Engineer: The target is the antirestriction protein ArdR from Marinobacter salsuginis: MTAPLNALSRKAFEFRSQRGLKGGVVLIYEGQAYGWKDGLRDAEHEKPGAIAVDENGMVFIAEGGSEYSGAKAWALHPQHMA

The starting nanobody, numbered sequentially along its chain, is: QVQLVESGGGLVQAGGSLRLSCAASERTFSKSAMGWFRQAPGKEREFVAAINWDASFADYADSVKGRFTISRDNNKNTISLQMNSLKPEDTAVYYCAAPERPLDGFLPEWFAHWGQGTQVTVSS

Modelled complex:
Amino acid sequence: MTAPLNALSRKAFEFRSQRGLKGGVVLIYEGQAYGWKDGLRDAEHEKPGAIAVDENGMVFIAEGGSEYSGAKAWALHPQHMA
Amino acid sequence: QVQLVESGGGLVQAGGSLRLSCAASERTFSKSAMGWFRQAPGKEREFVAAINWDASFADYADSVKGRFTISRDNNKNTISLQMNSLKPEDTAVYYCAAPERPLDGFLPEWFAHWGQGTQVTVSS
Repeated sequence: MTAPLNALSRKAFEFRSQRGLKGGVVLIYEGQAYGWKDGLRDAEHEKPGAIAVDENGMVFIAEGGSEYSGAKAWALHPQHMA
Repeated sequence: QVQLVESGGGLVQAGGSLRLSCAASERTFSKSAMGWFRQAPGKEREFVAAINWDASFADYADSVKGRFTISRDNNKNTISLQMNSLKPEDTAVYYCAAPERPLDGFLPEWFAHWGQGTQVTVSS
């Protein structure tokens, strides 16, 4: 189940606002914001399907790998390519 | 298997401070988020604070923001909870916790490994 880009960006904005976070990316999994990183890095620390949203609203998805070993890479969310 | 042992609980007057510590038994501590939960009598266990594996991000329950600080010392394989400005409603058993598989973040429902708890009692 994939949330629209606007919903993901809104959720990331709310997560940042509540915590005073600047820069980096907000991490979202199954529609819930669960963390933050100072940059788009270490995809293998996330499950496939995890979402990263940067401060400009660009949305990335963790692709490949497995739930247990982590994802292989961050990729631009397909809805940006539509 | 992760074993978590809490310490530092006790009796303190309102307005006082305590520092809780949690020792993890496995060297993989540095790759796992860790957190503190608490359970008051007759209530469900609730999230207090958590910190990611490299200590670059920490998050807190609204009820403790500004008063509690979570930290970790990966050299000693420990996390700590500094509790200031304690209130009677902070009275609870405090549990150290870790998730089943670390993500570079945390949600309360992801925590699966628990210590036995340490009692904190704040008298008015």

Analyst: All structures and binding outcomes here are computed from models of the complex, not measured.

Engineer: The nanobody's Phe57, in CDR2, rests against the target's Phe15, Arg19, Leu21, Gly35 and Trp36. What does Phe57Tyr do?

Analyst: It is predicted to weaken binding, so Phe57 stays. The mutant cannot be placed reliably on the target. Perhaps this largely nonpolar patch has no room or partner for a hydroxyl.

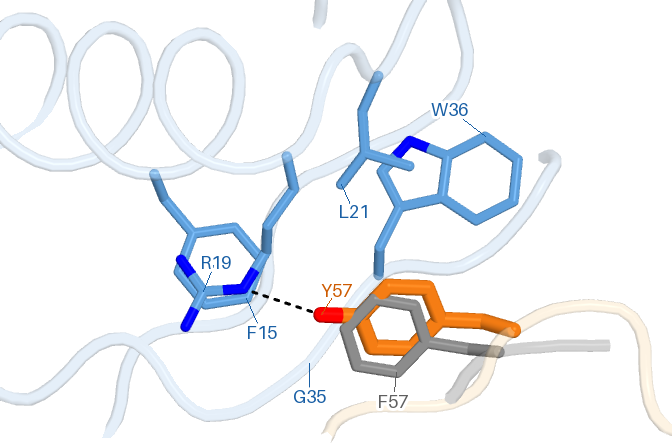
Phe57Tyr near the target's Phe15, Arg19, Leu21, Gly35 and Trp36, with the old side chain gray, the new one orange and target residues blue. Throughout, dashed lines are the polar contacts of just the one model drawn; the discussion ignores those that don't recur across predictions.

Engineer: Ser56, also in CDR2, only grazes the target's Trp36. What about Ser56Asp?

Analyst: Predicted affinity is about the same, and serine stays. Aspartate lies against Trp36 but also near the target's negative Asp38, so added contact and repulsion may cancel.

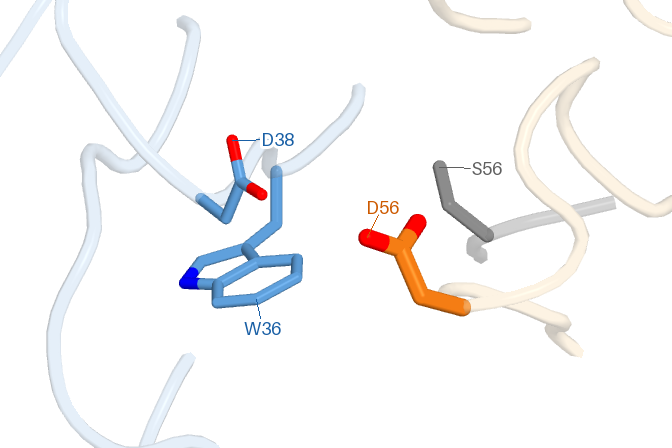
Ser56Asp beside the target's Trp36 and Asp38.

Engineer: In CDR3, Arg101 hydrogen-bonds to the backbone of the target's Glu67 and Tyr68 and leans on Tyr68. How does Arg101Pro fare?

Analyst: It is expected to enhance affinity, making this the best design so far. Proline sits against the target's Lys47, Glu67 and Tyr68. The nanobody's Lys31 gains hydrogen bonds to the backbone of Glu44 and Ser69, though its Phe106 loses one to Tyr34. Proline may stiffen the loop in a shape that fits.

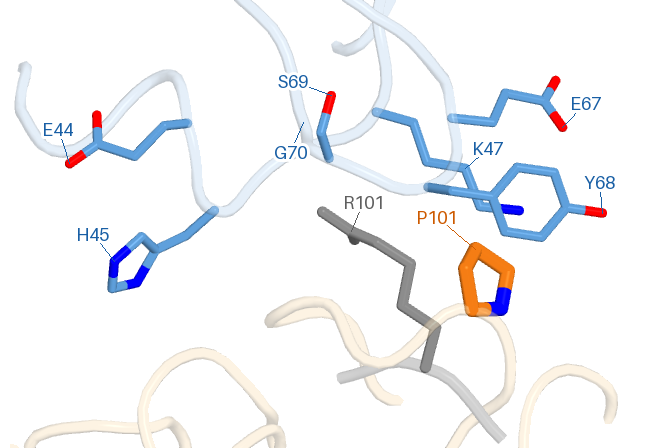
Arg101Pro among the target's Glu44, His45, Lys47, Glu67 and Tyr68.

Engineer: With Pro101 in place, what about Leu107Phe? That CDR3 leucine touches the target's Gln32 and Tyr34.

Analyst: Predicted affinity decreases, so leucine stays. The ring adds contact with the target's Ala33, and Phe106 regains its backbone bond. However, the nanobody's Glu109 loses its hydrogen bond to Gln32, and Leu103 and Asp104 no longer rest on the target's His45. The extra bulk probably nudges the loop aside.

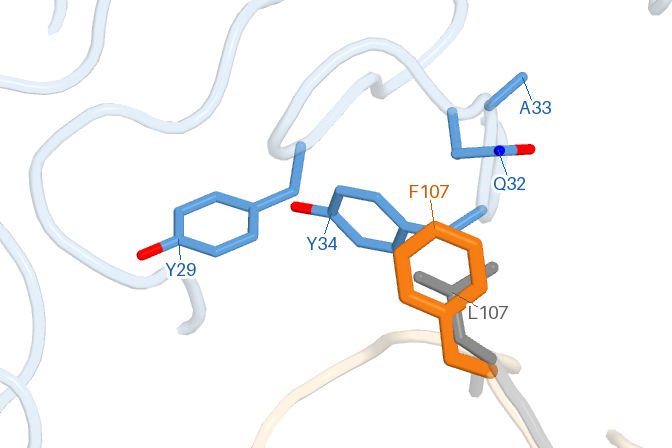
Leu107Phe beside the target's Tyr29, Gln32, Ala33 and Tyr34.

Engineer: Trp53 in CDR2 lies against the target's His45 and hydrogen-bonds to it. What happens with Trp53Tyr?

Analyst: The swap is predicted to strengthen binding and joins the best design so far. Tyrosine still touches His45, but now contacts and hydrogen-bonds to the target's Asp42. Phe106 recovers its backbone bond, while a few other contacts shift. Reaching Asp42 may be what helps.

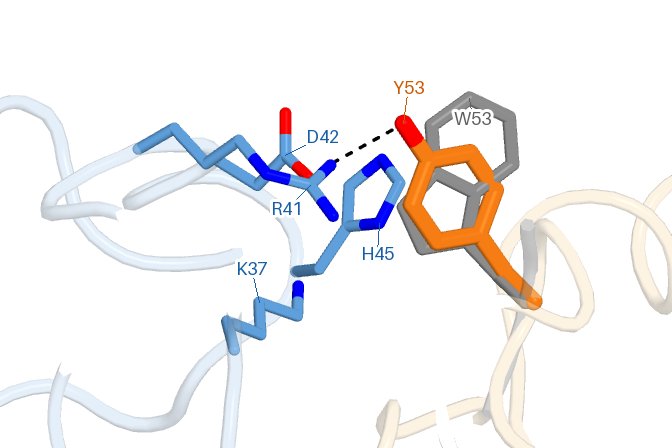
Trp53Tyr near the target's Lys37, Arg41, Asp42 and His45.

Engineer: That bond joins the backbone of Phe106, in CDR3, to the backbone of the target's Tyr34. What does Phe106Tyr do?

Analyst: It is expected to reduce affinity, and Phe106 is kept. Tyrosine rests on the target's Tyr34 and Gly35 and hydrogen-bonds to the backbone of Trp36. But the original bond disappears and the nanobody's Tyr53 loses Asp42, so accommodating the hydroxyl seems to cost more than it gains.

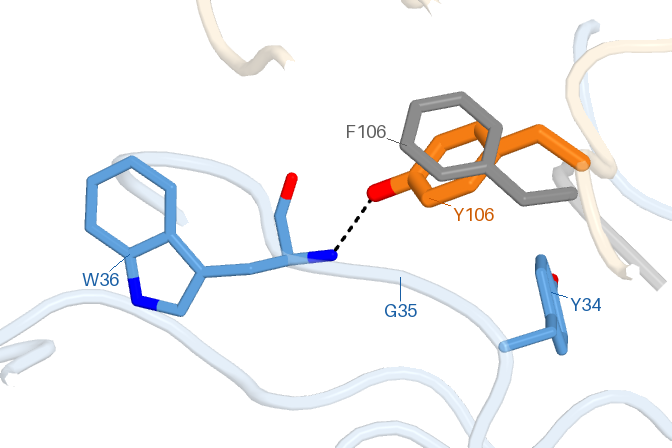
Phe106Tyr beside the target's Tyr34, Gly35 and Trp36.

Engineer: Leu103 in CDR3 contacts the target's Glu46 and Lys47. How about Leu103Tyr?

Analyst: Predicted affinity increases, and this becomes the best design so far, with Tyr53, Pro101 and Tyr103. The tyrosine keeps both contacts, reaches the target's Glu67, and hydrogen-bonds to Lys47 and the Glu67 backbone. A ring with a polar tip likely suits these residues, which have greasy stems and charged ends.

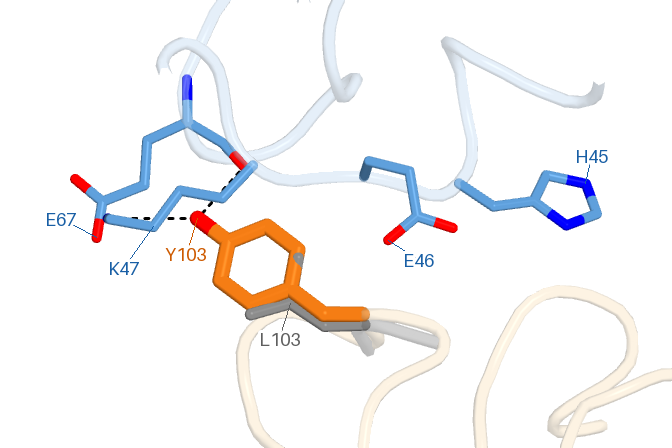
Leu103Tyr among the target's His45, Glu46, Lys47 and Glu67.

Engineer: Glu109 in CDR3 hydrogen-bonds to the target's Gln32. What comes of Glu109Thr?

Analyst: Predicted affinity falls sharply, so glutamate stays. Threonine makes no lasting contact and is probably too short to reach Gln32. The nanobody's Pro101 also comes away from Glu67 and Tyr68.

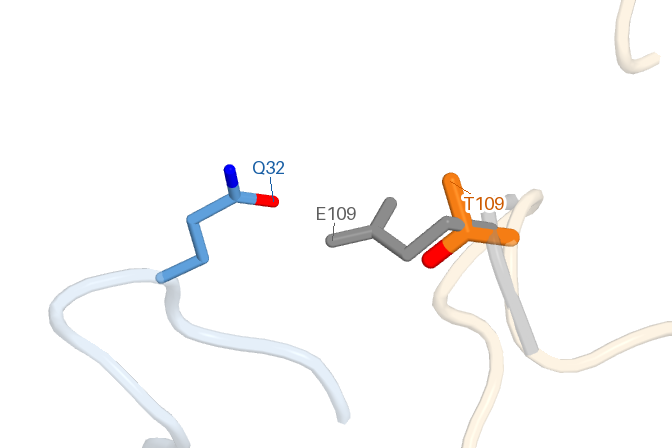
Glu109Thr near the target's Gln32.

Engineer: Tyr103 touches the target's Glu46, Lys47 and Glu67, hydrogen-bonding to the last two. And Tyr103Phe?

Analyst: That is predicted to weaken binding, and tyrosine remains. Phenylalanine touches the same three residues but makes neither hydrogen bond, and the nanobody's Trp110 loses contact with Lys47. Since the swap removes only the hydroxyl, that group appears to matter.

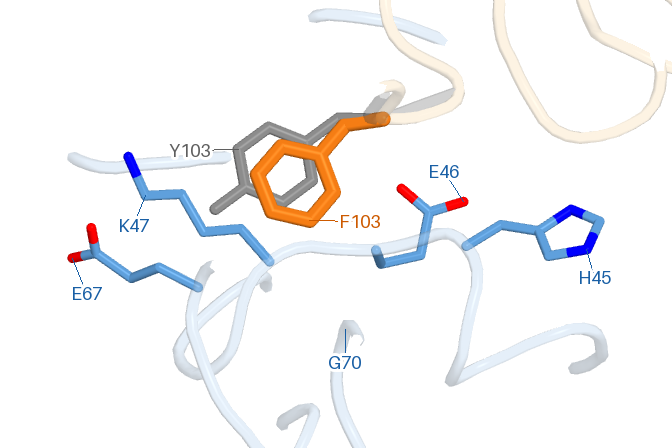
Tyr103Phe among the target's His45, Glu46, Lys47, Glu67 and Gly70.

Engineer: In the best design so far, Tyr53 hydrogen-bonds to the target's Arg41 and Asp42 and rests on Asp42 and His45. What does Tyr53Pro do?

Analyst: It is expected to reduce affinity greatly, so it is dropped. Proline has no sustained contact with the target, and the nanobody's Ser56 loses a hydrogen bond to Arg41. Proline lacks the reach and polar group of tyrosine and may also distort CDR2.

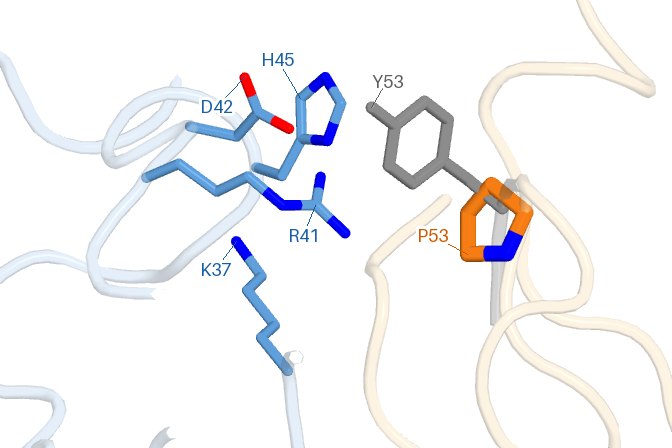
Tyr53Pro near the target's Lys37, Arg41, Asp42 and His45.

Engineer: Next door in CDR2, Asp54 forms a salt bridge with the target's Arg41. What about Asp54Phe?

Analyst: Predicted affinity drops steeply, and aspartate stays. The model gives no trustworthy arrangement for this complex. Replacing Arg41's charged partner with a bulky nonpolar ring is a plausible cause.

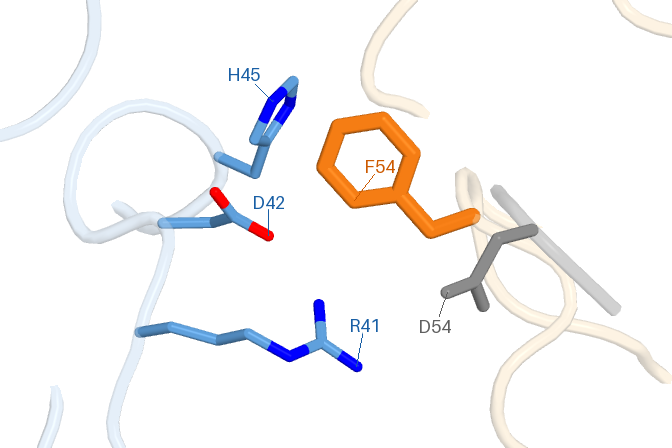
Asp54Phe near the target's Arg41, Asp42 and His45.

Engineer: Back at Phe106, with its backbone bond to the target's Tyr34, how does Phe106Asp fare?

Analyst: It is predicted to weaken binding severely and is not kept. The nanobody sits differently on the target, and the aspartate holds no contact. Although the original bond uses the backbone, the nonpolar ring may help shape the loop that presents it.

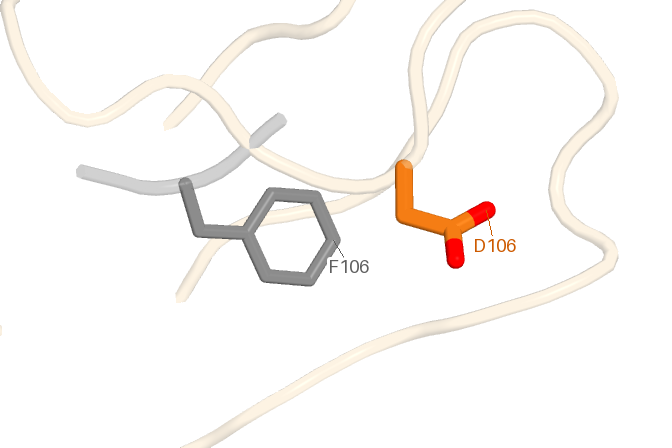
Phe106Asp, with the old binder laid onto the new pose and no target residue close enough to draw.

Engineer: Tyr53 contacts the target's Arg41, Asp42 and His45. What does Tyr53Trp do now that Tyr103 is present?

Analyst: Predicted affinity is essentially unchanged, so tyrosine stays. Tryptophan touches His45 and this time hydrogen-bonds to Asp42, though not to Arg41. Either ring may serve if it reaches Asp42, so tyrosine's earlier advantage seems to depend on the surrounding design.

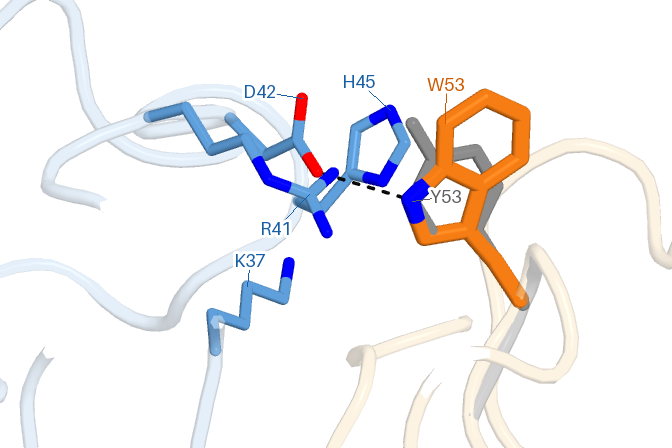
Tyr53Trp near the target's Lys37, Arg41, Asp42 and His45.

Engineer: Pro102 in CDR3 rests against the target's Tyr68. What happens with Pro102Asp?

Analyst: A large loss of affinity is predicted, and proline is retained. The mutant's placement is too uncertain to read contacts from. Aspartate may loosen the loop, and it brings negative charge toward an already acidic part of the target.

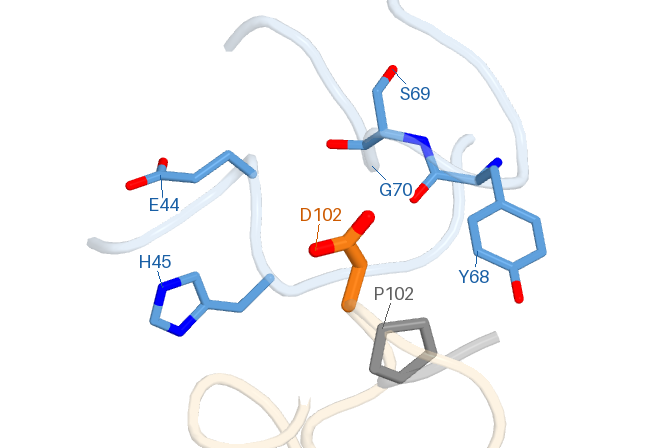
Pro102Asp laid onto the earlier design's pose, near the target's Glu44, His45, Tyr68, Ser69 and Gly70.

Engineer: Its neighbor Pro101 touches the target's Glu67 and Tyr68. How about Pro101Ile?

Analyst: Predicted affinity decreases markedly, so Pro101 stays. Isoleucine keeps only Glu67, and the nanobody's Tyr53 loses its hold on Arg41 and Asp42. With both arginine and isoleucine trailing proline, backbone shape probably counts for more here than a greasy side chain.

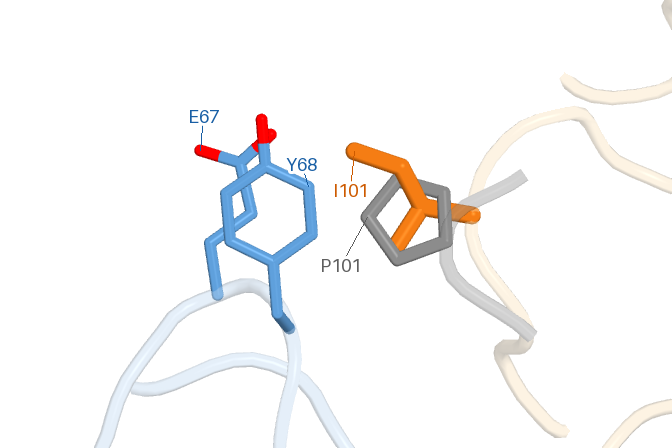
Pro101Ile beside the target's Glu67 and Tyr68.

Engineer: Trp110 in CDR3 lies against the target's Tyr29, Tyr34 and Lys47. What does Trp110Tyr do?

Analyst: It is expected to reduce affinity substantially, and tryptophan remains. Tyrosine keeps Tyr29 and hydrogen-bonds to the target's Glu30, but loses Tyr34 and Lys47, while contacts elsewhere rearrange. The larger double ring is probably needed to span all three.

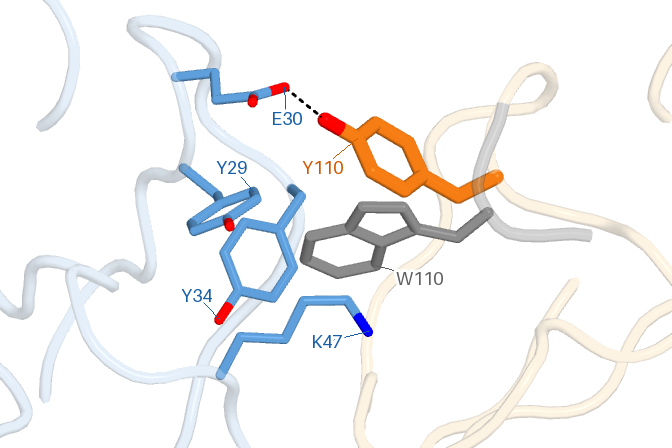
Trp110Tyr among the target's Tyr29, Glu30, Tyr34 and Lys47.

Engineer: In CDR1, Lys31 touches the target's His45. What about Lys31Arg?

Analyst: Predicted affinity hardly moves, and lysine stays. Arginine hydrogen-bonds to the backbone of the target's Glu44, and its own backbone bonds to His45, but the nanobody's Tyr53 loses its bond to Arg41. The gains and losses may balance.

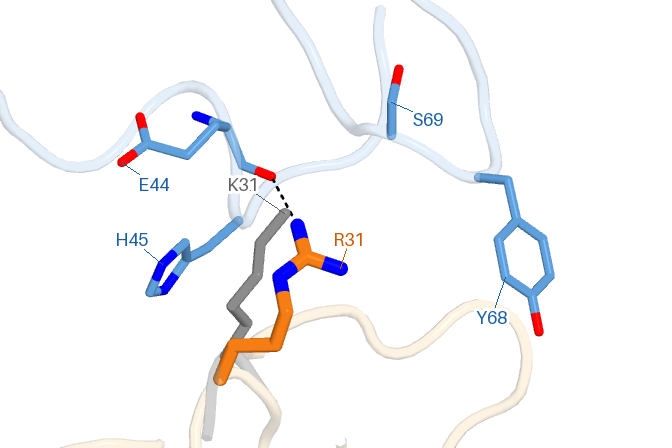
Lys31Arg near the target's Glu44, His45, Tyr68 and Ser69.

Engineer: Returning to Glu109 and its hydrogen bond to the target's Gln32, how does Glu109Leu fare?

Analyst: This swap is predicted to weaken binding greatly, so glutamate is kept. No dependable binding position emerges. Leucine's side chain cannot hydrogen-bond, which together with the threonine result suggests a need for both length and a polar end.

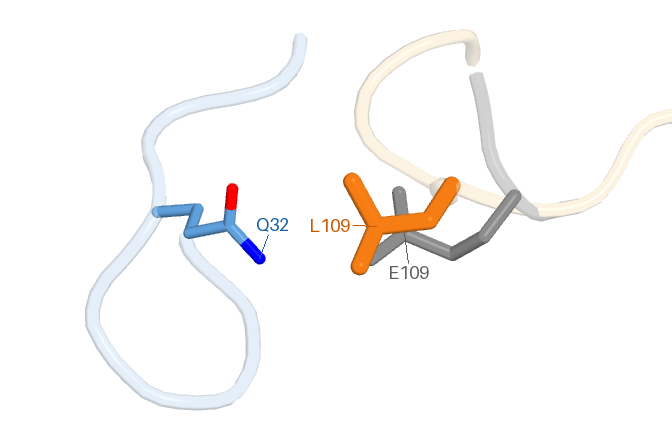
Glu109Leu laid onto the earlier design's pose, near the target's Gln32.

Engineer: Tyr103 sits against the target's Glu46, Lys47 and Glu67, with hydrogen bonds to Lys47 and the Glu67 backbone. What does Tyr103Gly do?

Analyst: Predicted affinity plunges, and tyrosine stays. Glycine only brushes the target's His45, and the nanobody's Tyr53 loses Arg41 and Asp42. This is a larger loss than with phenylalanine, suggesting that the ring contributes as well as the hydroxyl.

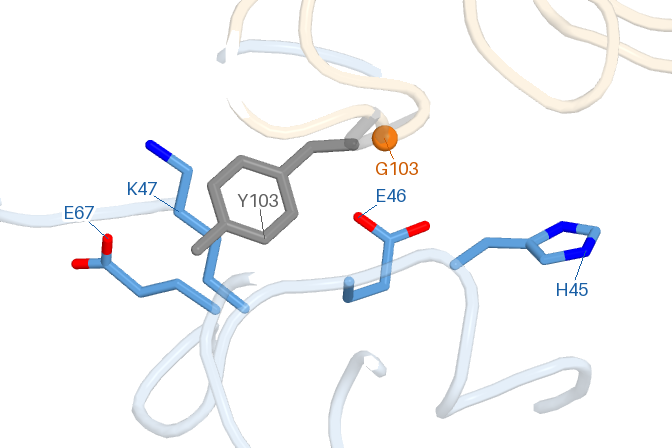
Tyr103Gly near the target's His45, Glu46, Lys47 and Glu67.

Engineer: Which design is best overall?

Analyst: The one carrying Trp53Tyr, Arg101Pro and Leu103Tyr. Its interface is modelled with confidence, and it is predicted to bind far more strongly than the starting nanobody: QVQLVESGGGLVQAGGSLRLSCAASERTFSKSAMGWFRQAPGKEREFVAAINYDASFADYADSVKGRFTISRDNNKNTISLQMNSLKPEDTAVYYCAAPEPPYDGFLPEWFAHWGQGTQVTVSS

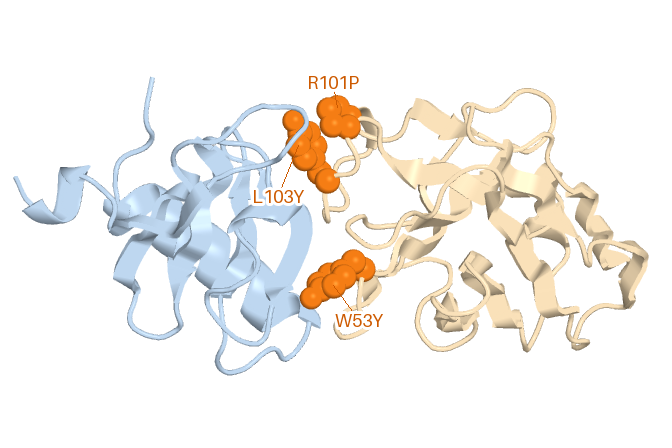
The final complex, with the target pale blue, the nanobody pale orange and the side chains that differ from the start as orange spheres.

Engineer: What does this target want from a binder?

Analyst: In CDR3, the predictions favor prolines at 101 and 102 against the target's Tyr68, and a tyrosine at 103 whose hydroxyl can bond to Lys47 and the Glu67 backbone. They also favor Phe106, Leu107 and the broad Trp110 around the target's Tyr34, with Glu109 reaching Gln32.

In CDR2, they favor a hydrogen-bonding aromatic at 53 by the target's Asp42 and His45, an acidic residue at 54 opposite Arg41, and phenylalanine at 57 on the nonpolar patch. The nanobody's Asp59 and Asp104 form salt bridges with Arg19 and Lys37, but no swap tests them. Positions 31 and 56 each tolerate the one alternative tried.

The predictions argue against hydroxyls on the rings at 57 and 106, charge at 106, extra bulk at 107, smaller side chains at 103, 109 and 110, and replacing either proline. A new local contact is not enough if the rest of the interface loosens to make room for it.